# Designing a minibinder against a histidine triad nucleotide-binding protein

The target is a histidine triad nucleotide-binding protein from Spirochaetaceae.

Target sequence: MSIFEKILRKEIPANIIYEDDYAIAFPDIAPQAPIHILVVPKHPAKNFSDTAQWSPEARAGYMQSINQVIAQLNLTDGYRLVFNTGEDGGQTVDYLHLHILAGKAMSWPPFPL

Starting binder sequence: SKEIEEYKKQLEILNKLIAVQQEKMKEAKGDEPAEDKIAKVLNFLYGAQGQVFNELKAEEAAEAAAQ

Predicted starting complex, target first:
Amino acid sequence: MSIFEKILRKEIPANIIYEDDYAIAFPDIAPQAPIHILVVPKHPAKNFSDTAQWSPEARAGYMQSINQVIAQLNLTDGYRLVFNTGEDGGQTVDYLHLHILAGKAMSWPPFPL
Amino acid sequence: SKEIEEYKKQLEILNKLIAVQQEKMKEAKGDEPAEDKIAKVLNFLYGAQGQVFNELKAEEAAEAAAQ
Repeated sequence: MSIFEKILRKEIPANIIYEDDYAIAFPDIAPQAPIHILVVPKHPAKNFSDTAQWSPEARAGYMQSINQVIAQLNLTDGYRLVFNTGEDGGQTVDYLHLHILAGKAMSWPPFPL
Repeated sequence: SKEIEEYKKQLEILNKLIAVQQEKMKEAKGDEPAEDKIAKVLNFLYGAQGQVFNELKAEEAAEAAAQ
């Protein structure tokens, strides 16, 4: 059981800033930008590819949850959305989560050299 | 320095976002669920602002010590 599943079950605390039927959102404990929010779906998935097995409603709900978090934070100067998948993608927790990164200029390319 | 200038830009962004939430709080007066949600966002933003401010002050001190 991943740490995010424990947070979803309310077994460990998180500073939840958004919750609906499809997702919760809370700050990353080790932020990589001034604004670093995780959006964790309530429907189970290990990674983005697993969402192909969700119902259309579950996919649409999660997408709407993400948009509501962005709107609530009023990120009008821009942001970056990241899903990390697998070892080369930098995934360290085996439960799907979106990183919302904002509050600073986001470099391109998106990785350090 | 580039680092000091970057932290100042980050504070400008955070200050703008905080101001937006403060205005939303005024509009939500009397709507306790809305006030609670905005308060959670503000508390997060104040924390982020404090961290960037501390990083700016640490960088300013490091540059002063290098003189």

All structures and effects on binding described here are computed, not measured, and reflect how a structure prediction model judges the interface.

## The rim near target Gln72 and the patch around target Ile35

The first mutant combines Gln21Met and Leu45Gln in the binder, and the result is a large predicted loss. In the parent sequence, Gln21 on helix 1 hydrogen-bonds to the backbone of target Gln72, while Leu45 on helix 2 rests against target Ile35. Methionine cannot donate that bond, and glutamine puts a polar group beside a hydrocarbon. Either could be responsible, and the mutant has no reliable placement on the target.

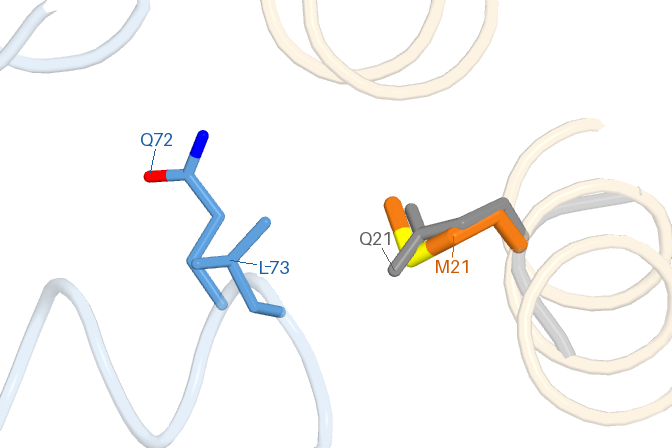
Gln21Met near target Gln72 and Leu73, with the mutant overlaid on the parent's pose; in the close-ups, old side chains are gray, new ones orange and target residues blue. These views use one predicted model apiece and draw its polar contacts as dashes; the text follows the consensus of the predictions, so the two can differ.

Leu14Tyr with Ala48Ile also underperforms badly in silico. Binder Leu14 lies against target Pro34 and Ile35, and binder Ala48 just grazes that proline. Both replacements add bulk near the same spot, so crowding is plausible, but the mutant's pose is too uncertain to confirm it.

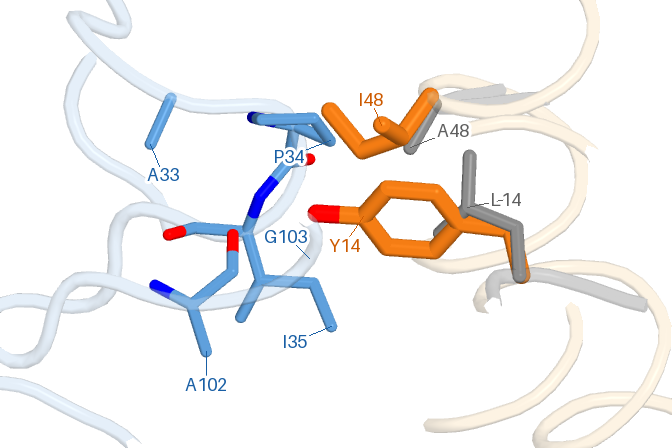
Leu14Tyr and Ala48Ile, overlaid on the parent's pose, near target Pro34 and Ile35.

Phe44Tyr, on helix 2, is superior by the score. The ring keeps its contacts with target Pro27, Ile35 and Ile37, and the new hydroxyl hydrogen-bonds to the backbone of target His36. The likely advantage is an added polar anchor at no cost in nonpolar packing. This mutant becomes the parent sequence.

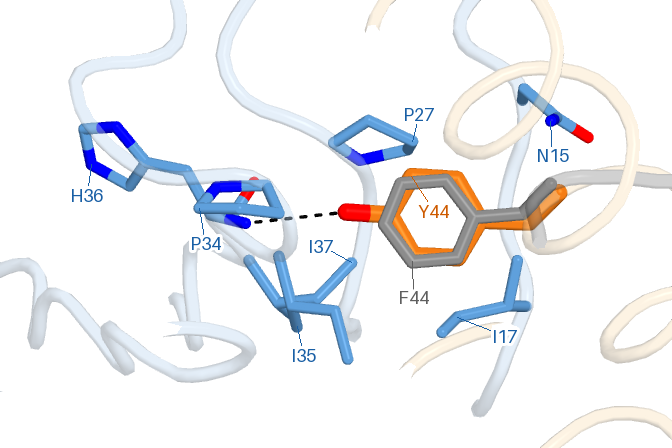
Phe44Tyr among target Pro27, Ile35, His36 and Ile37.

Glu6Lys together with Leu17Met leaves the prediction essentially level. Binder position 6 makes no lasting target contact with either charge. Binder Leu17 leans on target Asn74, whereas the flexible methionine reaches target Ile35, Leu73 and Leu75. Touching more residues brings no evident benefit here, and neither substitution is kept.

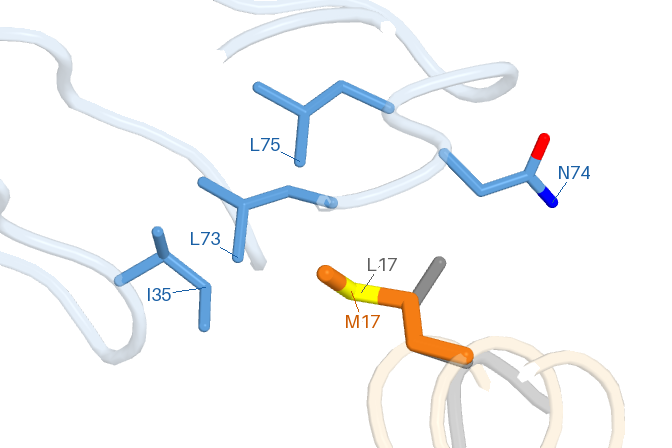
Leu17Met beside target Ile35, Leu73, Asn74 and Leu75.

Pairing Ile13Phe with Val41Ile yields a predicted gain. On helix 1, Ile13 meets only target Gly103, while phenylalanine spreads across target Pro34, Ile35, Ala102 and Gly103. On helix 2, Ile41 lies against target Gln72 as valine did.

Binder Leu17 also picks up target Ile35, although binder Gln10, Leu14 and Val52 lose contact with target Lys104, Ile35 and Pro34, respectively. The ring's broader nonpolar footprint is an appealing explanation, but the pair cannot be separated here. Both substitutions enter the parent sequence.

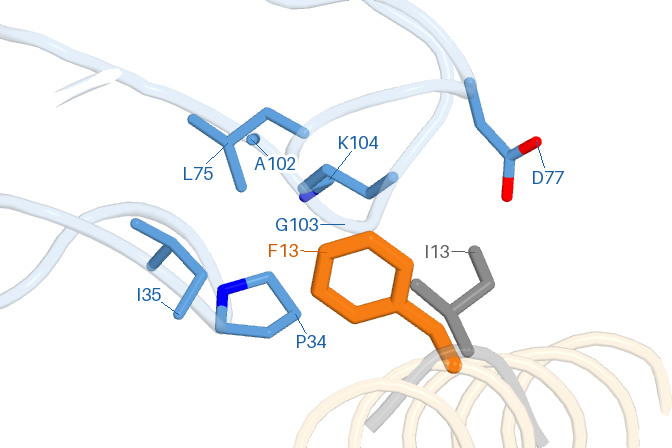
Ile13Phe against target Pro34, Ile35, Ala102 and Gly103.

The mutant carrying Phe13Trp and Ala48Leu is far inferior by the score. Tryptophan gives up target Pro34, reaches target Leu75 and hydrogen-bonds to target Asp77, while binder Leu48 only skims target Pro34 and Ile35. Binder Leu14 and Leu17 lose contacts, and binder Tyr44 loses its backbone hydrogen bond. The added bulk at one or both positions may push the helices out of place.

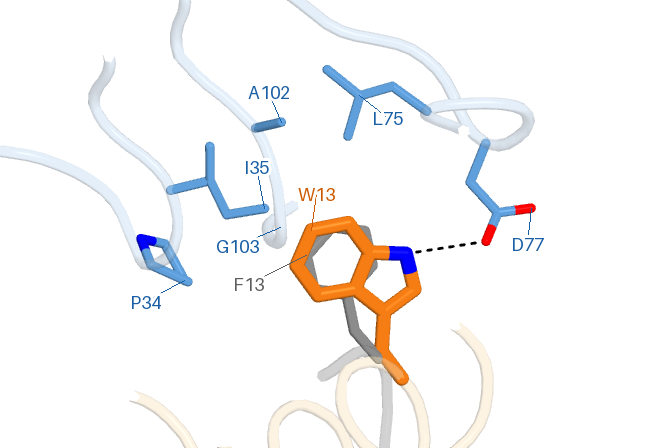
Phe13Trp near target Pro34, Ile35, Leu75 and Asp77.

## Helix 2 beside target Ile16, Ile17 and Pro31

Lys40His underperforms in silico. Lysine brushes target Ile16 and Ile17, and histidine makes similarly faint contact while also reaching target Asn15. Binder Lys24 even gains a hydrogen bond to the backbone of target Gln72, so the contacts do not explain the decline.

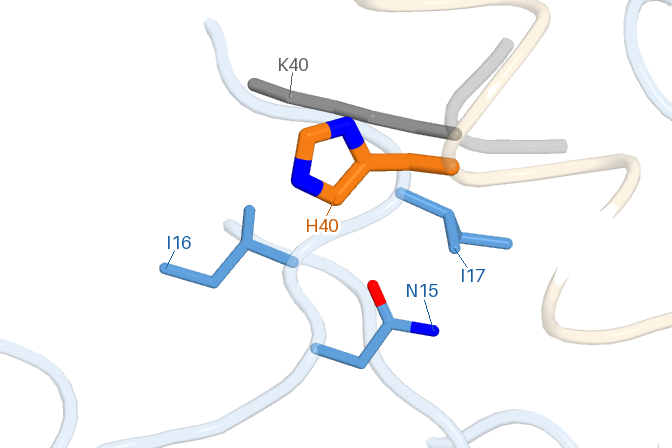
Lys40His beside target Asn15, Ile16 and Ile17.

A large predicted loss follows from Lys40Val with Leu45Asn. In the parent sequence, both residues touch the target only lightly, Leu45 at target Ile35, yet the mutant cannot be placed with confidence. Valine and asparagine are both poorer helix formers than the residues they replace, which may matter. This is also the second mutant with a polar residue at position 45 to fare very poorly, though neither tests that change alone.

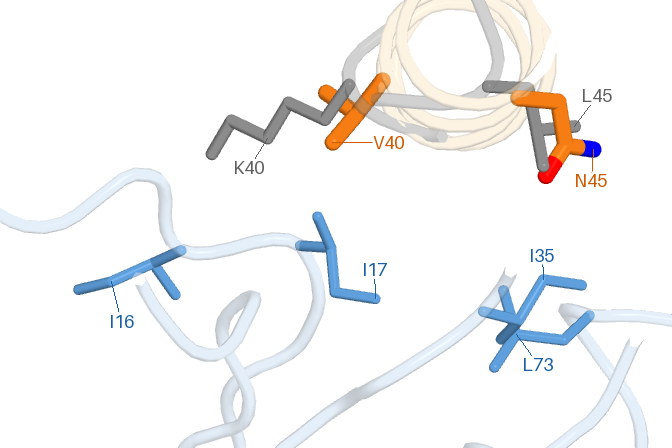
Lys40Val and Leu45Asn with target Ile16, Ile17, Ile35 and Leu73.

Gln51Thr makes no appreciable difference to the score. The shorter threonine gives up a glancing contact with target Pro31, and binder Leu14 regains target Ile35. Position 51 appears peripheral, and the parent sequence keeps its glutamine.

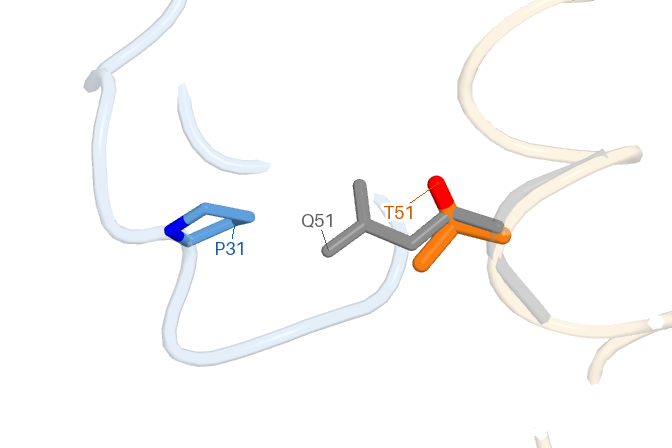
Gln51Thr near target Pro31.

## Both helices around target Gln72

With Gln21Glu, the design is far inferior by the score. The hydrogen bond to the backbone of target Gln72 disappears, leaving only faint contact, and a regained contact between binder Leu14 and target Ile35 does not compensate. Glutamate has almost the shape of glutamine, but it is charged and lacks the amide hydrogens that a backbone carbonyl accepts. Position 21 therefore seems to need a donor, which also fits the methionine mutant.

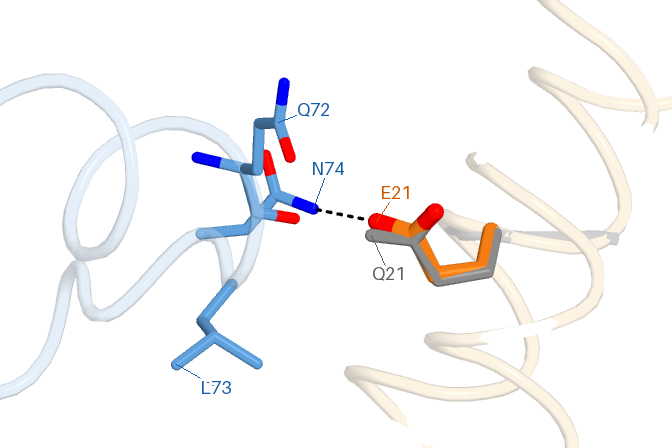
Gln21Glu beside target Gln72, Leu73 and Asn74.

Lys24Phe, further along helix 1, brings a large predicted loss. Lysine sits loosely by target Ala71 and Gln72. Phenylalanine only grazes the latter, and binder Phe13 slips off target Pro34. These small shifts hardly account for so large an effect, though a rigid nonpolar ring may suit this polar rim less well than a flexible amine.

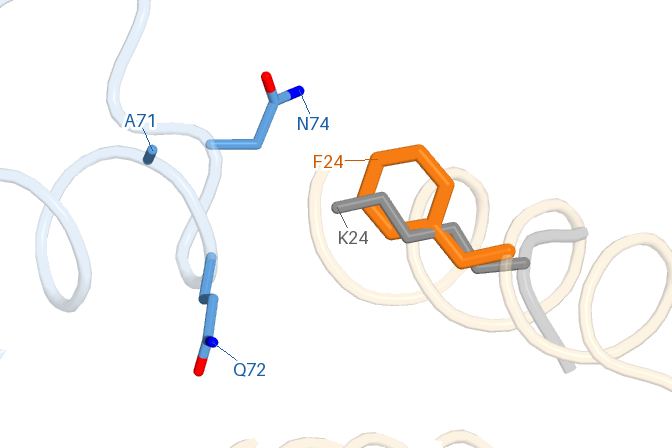
Lys24Phe near target Ala71, Gln72 and Asn74.

Lys37Gln, on helix 2, outperforms the parent sequence in silico. Lysine has no stable partner on the target, whereas glutamine hydrogen-bonds to both the backbone of target Ile17 and target Gln72. An amide can donate and accept at once, which probably lets it bridge these two parts of the surface. Gln37 is carried forward.

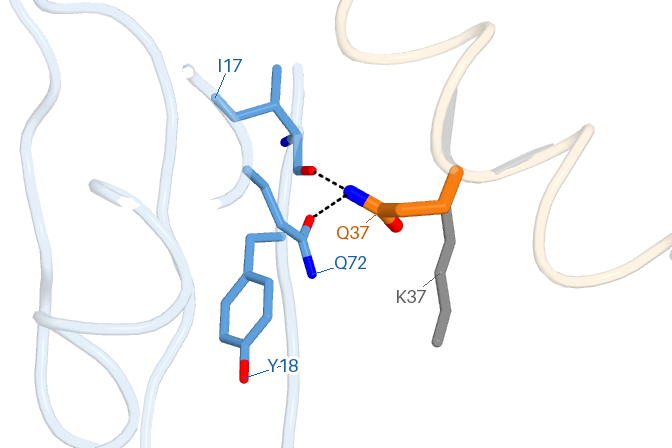
Lys37Gln with target Ile17, Tyr18 and Gln72.

## The seats of the aromatic rings and the loop at target Asp77

Combining Gln37Arg and Tyr44Gly underperforms severely in silico. In the current parent sequence, Tyr44 contacts target Ile17 and Leu73 as well as Pro27, Ile35 and Ile37, and retains its bond to target His36. Glycine removes the whole ring and tends to loosen a helix, while arginine lacks the acceptor oxygen of Gln37. No dependable pose emerges, and the blame cannot be divided.

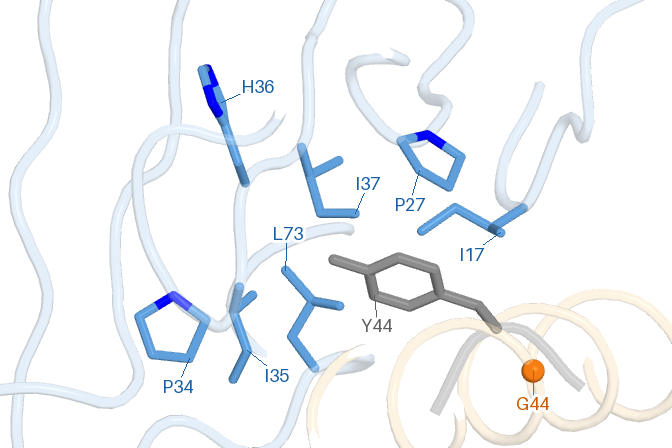
Tyr44Gly amid target Ile17, Pro27, Ile35, His36, Ile37 and Leu73.

Lys16Arg with Leu17Tyr is inferior by the score. Arginine preserves the salt bridge that lysine makes with target Asp77, and tyrosine adds target Leu75 to the leucine's contacts with target Ile35 and Asn74. Binder Phe13, however, leaves target Pro34, Ile35 and Ala102 for target Asp77 and Lys104, and binder Gln10 also meets that lysine. Trading a nonpolar seat for charged neighbors is probably unfavorable for the Phe13 ring.

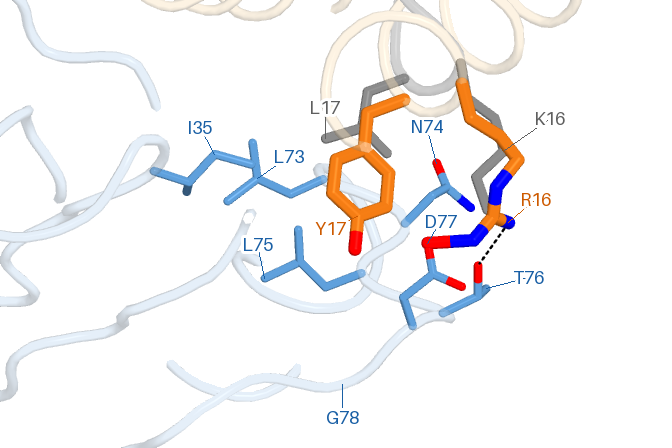
Leu17Tyr and Lys16Arg near target Ile35, Asn74, Leu75 and Asp77.

For Phe13Tyr plus Tyr44His, the predicted loss is large. Binder Tyr13 touches only target Asp77 and Gly103. The smaller, more polar His44 keeps just target Pro27 and Ile37 and loses the backbone hydrogen bond. Both rings thus abandon target Ile35, which may be the main cost. New contacts from binder Gln10, Leu14 and Lys40 do not make up for it.

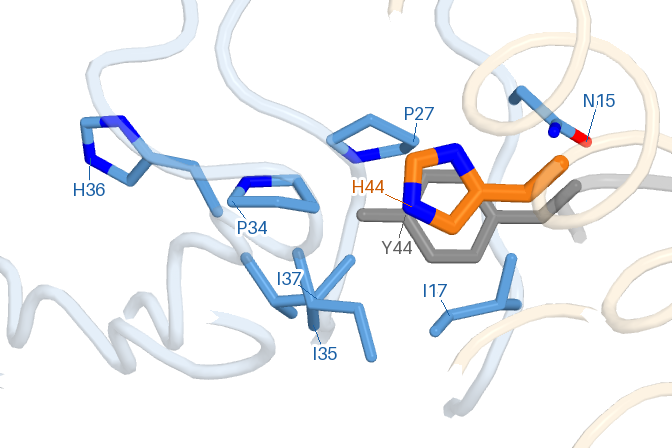
Tyr44His near target Pro27, Ile35, His36 and Ile37.

Leu17Tyr with Ala61Glu underperforms in silico. Binder position 61 stays clear of the target either way. Tyr17 again adds target Leu75, and binder Phe13 again moves from target Pro34, Ile35 and Ala102 toward target Asp77. The repeated pattern casts suspicion on the tyrosine.

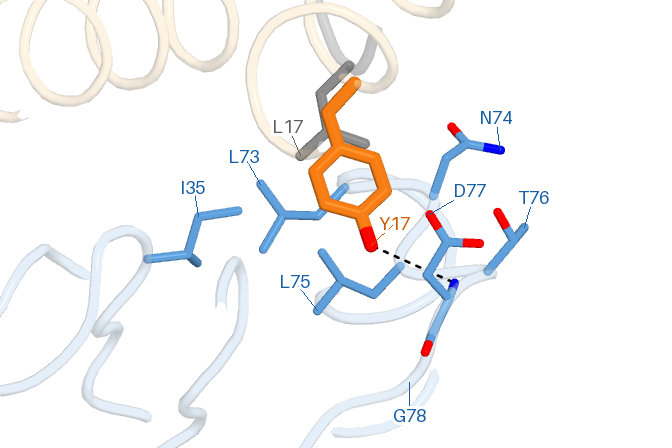
Leu17Tyr beside target Ile35, Asn74 and Leu75.

Leu17Tyr on its own gives a predicted loss, so it needs neither partner substitution to do harm. The tyrosine reaches target Leu75 and this time hydrogen-bonds to the backbone of target Asp77, but binder Phe13 loses the same three nonpolar contacts. Positions 13 and 17 lie one helical turn apart, and their rings probably compete for space.

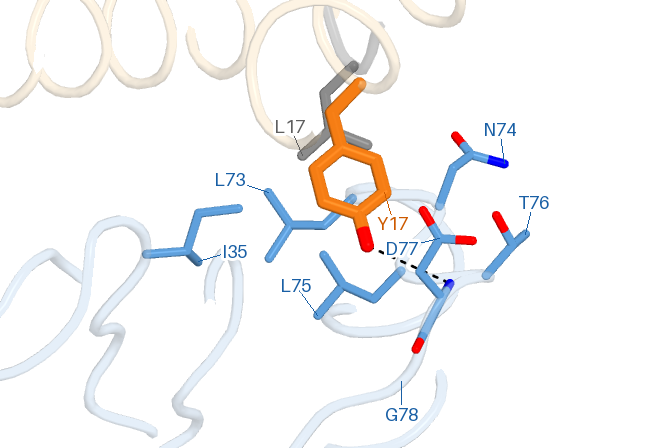
Leu17Tyr near target Ile35, Leu75 and Asp77.

Phe13Ile together with Leu17Tyr scores about even with the parent sequence. Binder Ile13 touches only target Gly103, while Tyr17 lies against target Ile35 and Leu75 and bonds to the backbone of target Asp77. Binder Gln10, Leu14 and Lys16 gain contacts, and binder Tyr44 loses target Ile17 and Leu73.

Shrinking position 13 thus offsets the penalty of Leu17Tyr, supporting the inference that there is room for one ring here but not two. The exchange offers no advantage, so the parent sequence stands.

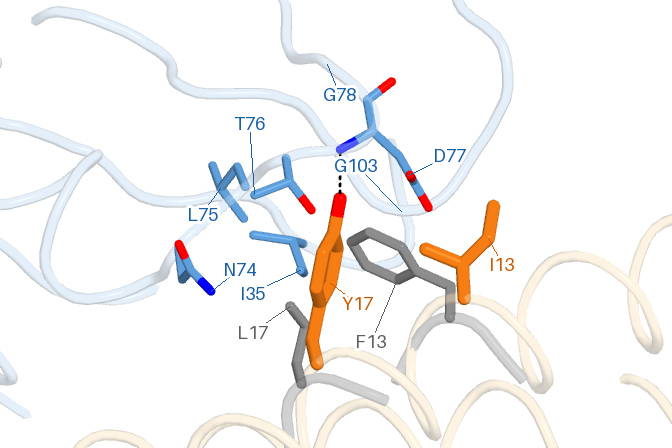
Leu17Tyr and Phe13Ile with target Ile35, Leu75, Asp77 and Gly103.

## The assembled interface

The best design carries Ile13Phe, Lys37Gln, Val41Ile and Phe44Tyr. It is far superior to the starting binder by the score, and its interface is predicted with confidence.

Final binder sequence: SKEIEEYKKQLEFLNKLIAVQQEKMKEAKGDEPAEDQIAKILNYLYGAQGQVFNELKAEEAAEAAAQ

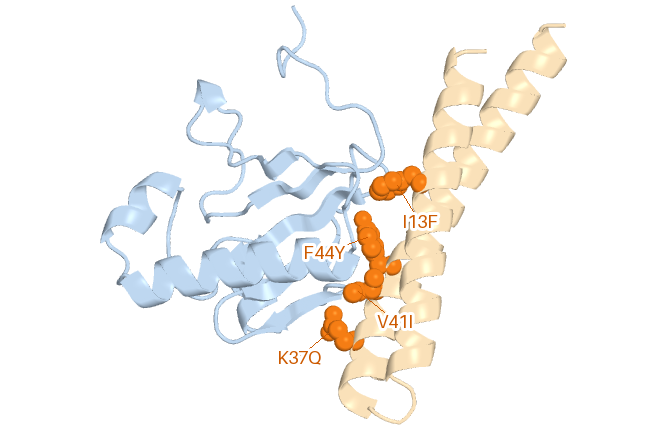
The final complex, with the target in pale blue, the binder in pale orange and side chains that differ from the start as orange spheres.

## What the predictions favor against this target

The predictions favor covering the nonpolar patch around target Ile35 from both helices. Binder position 44 does best with tyrosine, which combines broad packing with a hydrogen bond to the backbone of target His36. Phenylalanine at binder position 13, introduced together with Ile41, covers target Pro34, Ile35, Ala102 and Gly103. Beside it, position 17 suits a medium-sized nonpolar residue such as leucine or methionine. Binder Gln10, Leu14 and Val20 supply supporting contacts.

At the rim, the favored side chains are polar ones matched to their partners. Binder Gln21 and Lys24 hydrogen-bond to the backbone of target Gln72, and binder Gln37 bridges that residue and the backbone of target Ile17. A positive charge at binder position 16 pairs with target Asp77.

The predictions argue against glutamate at binder position 21, phenylalanine at 24, histidine at 40, and Tyr17 alongside Phe13. With less certainty, since these changes appear only in pairs, they discourage bulkier residues at 14 and 48, tryptophan or tyrosine at 13, smaller residues at 44 and polar ones at 45. New contacts look most useful when they leave the existing packing and backbone hydrogen bonds in place.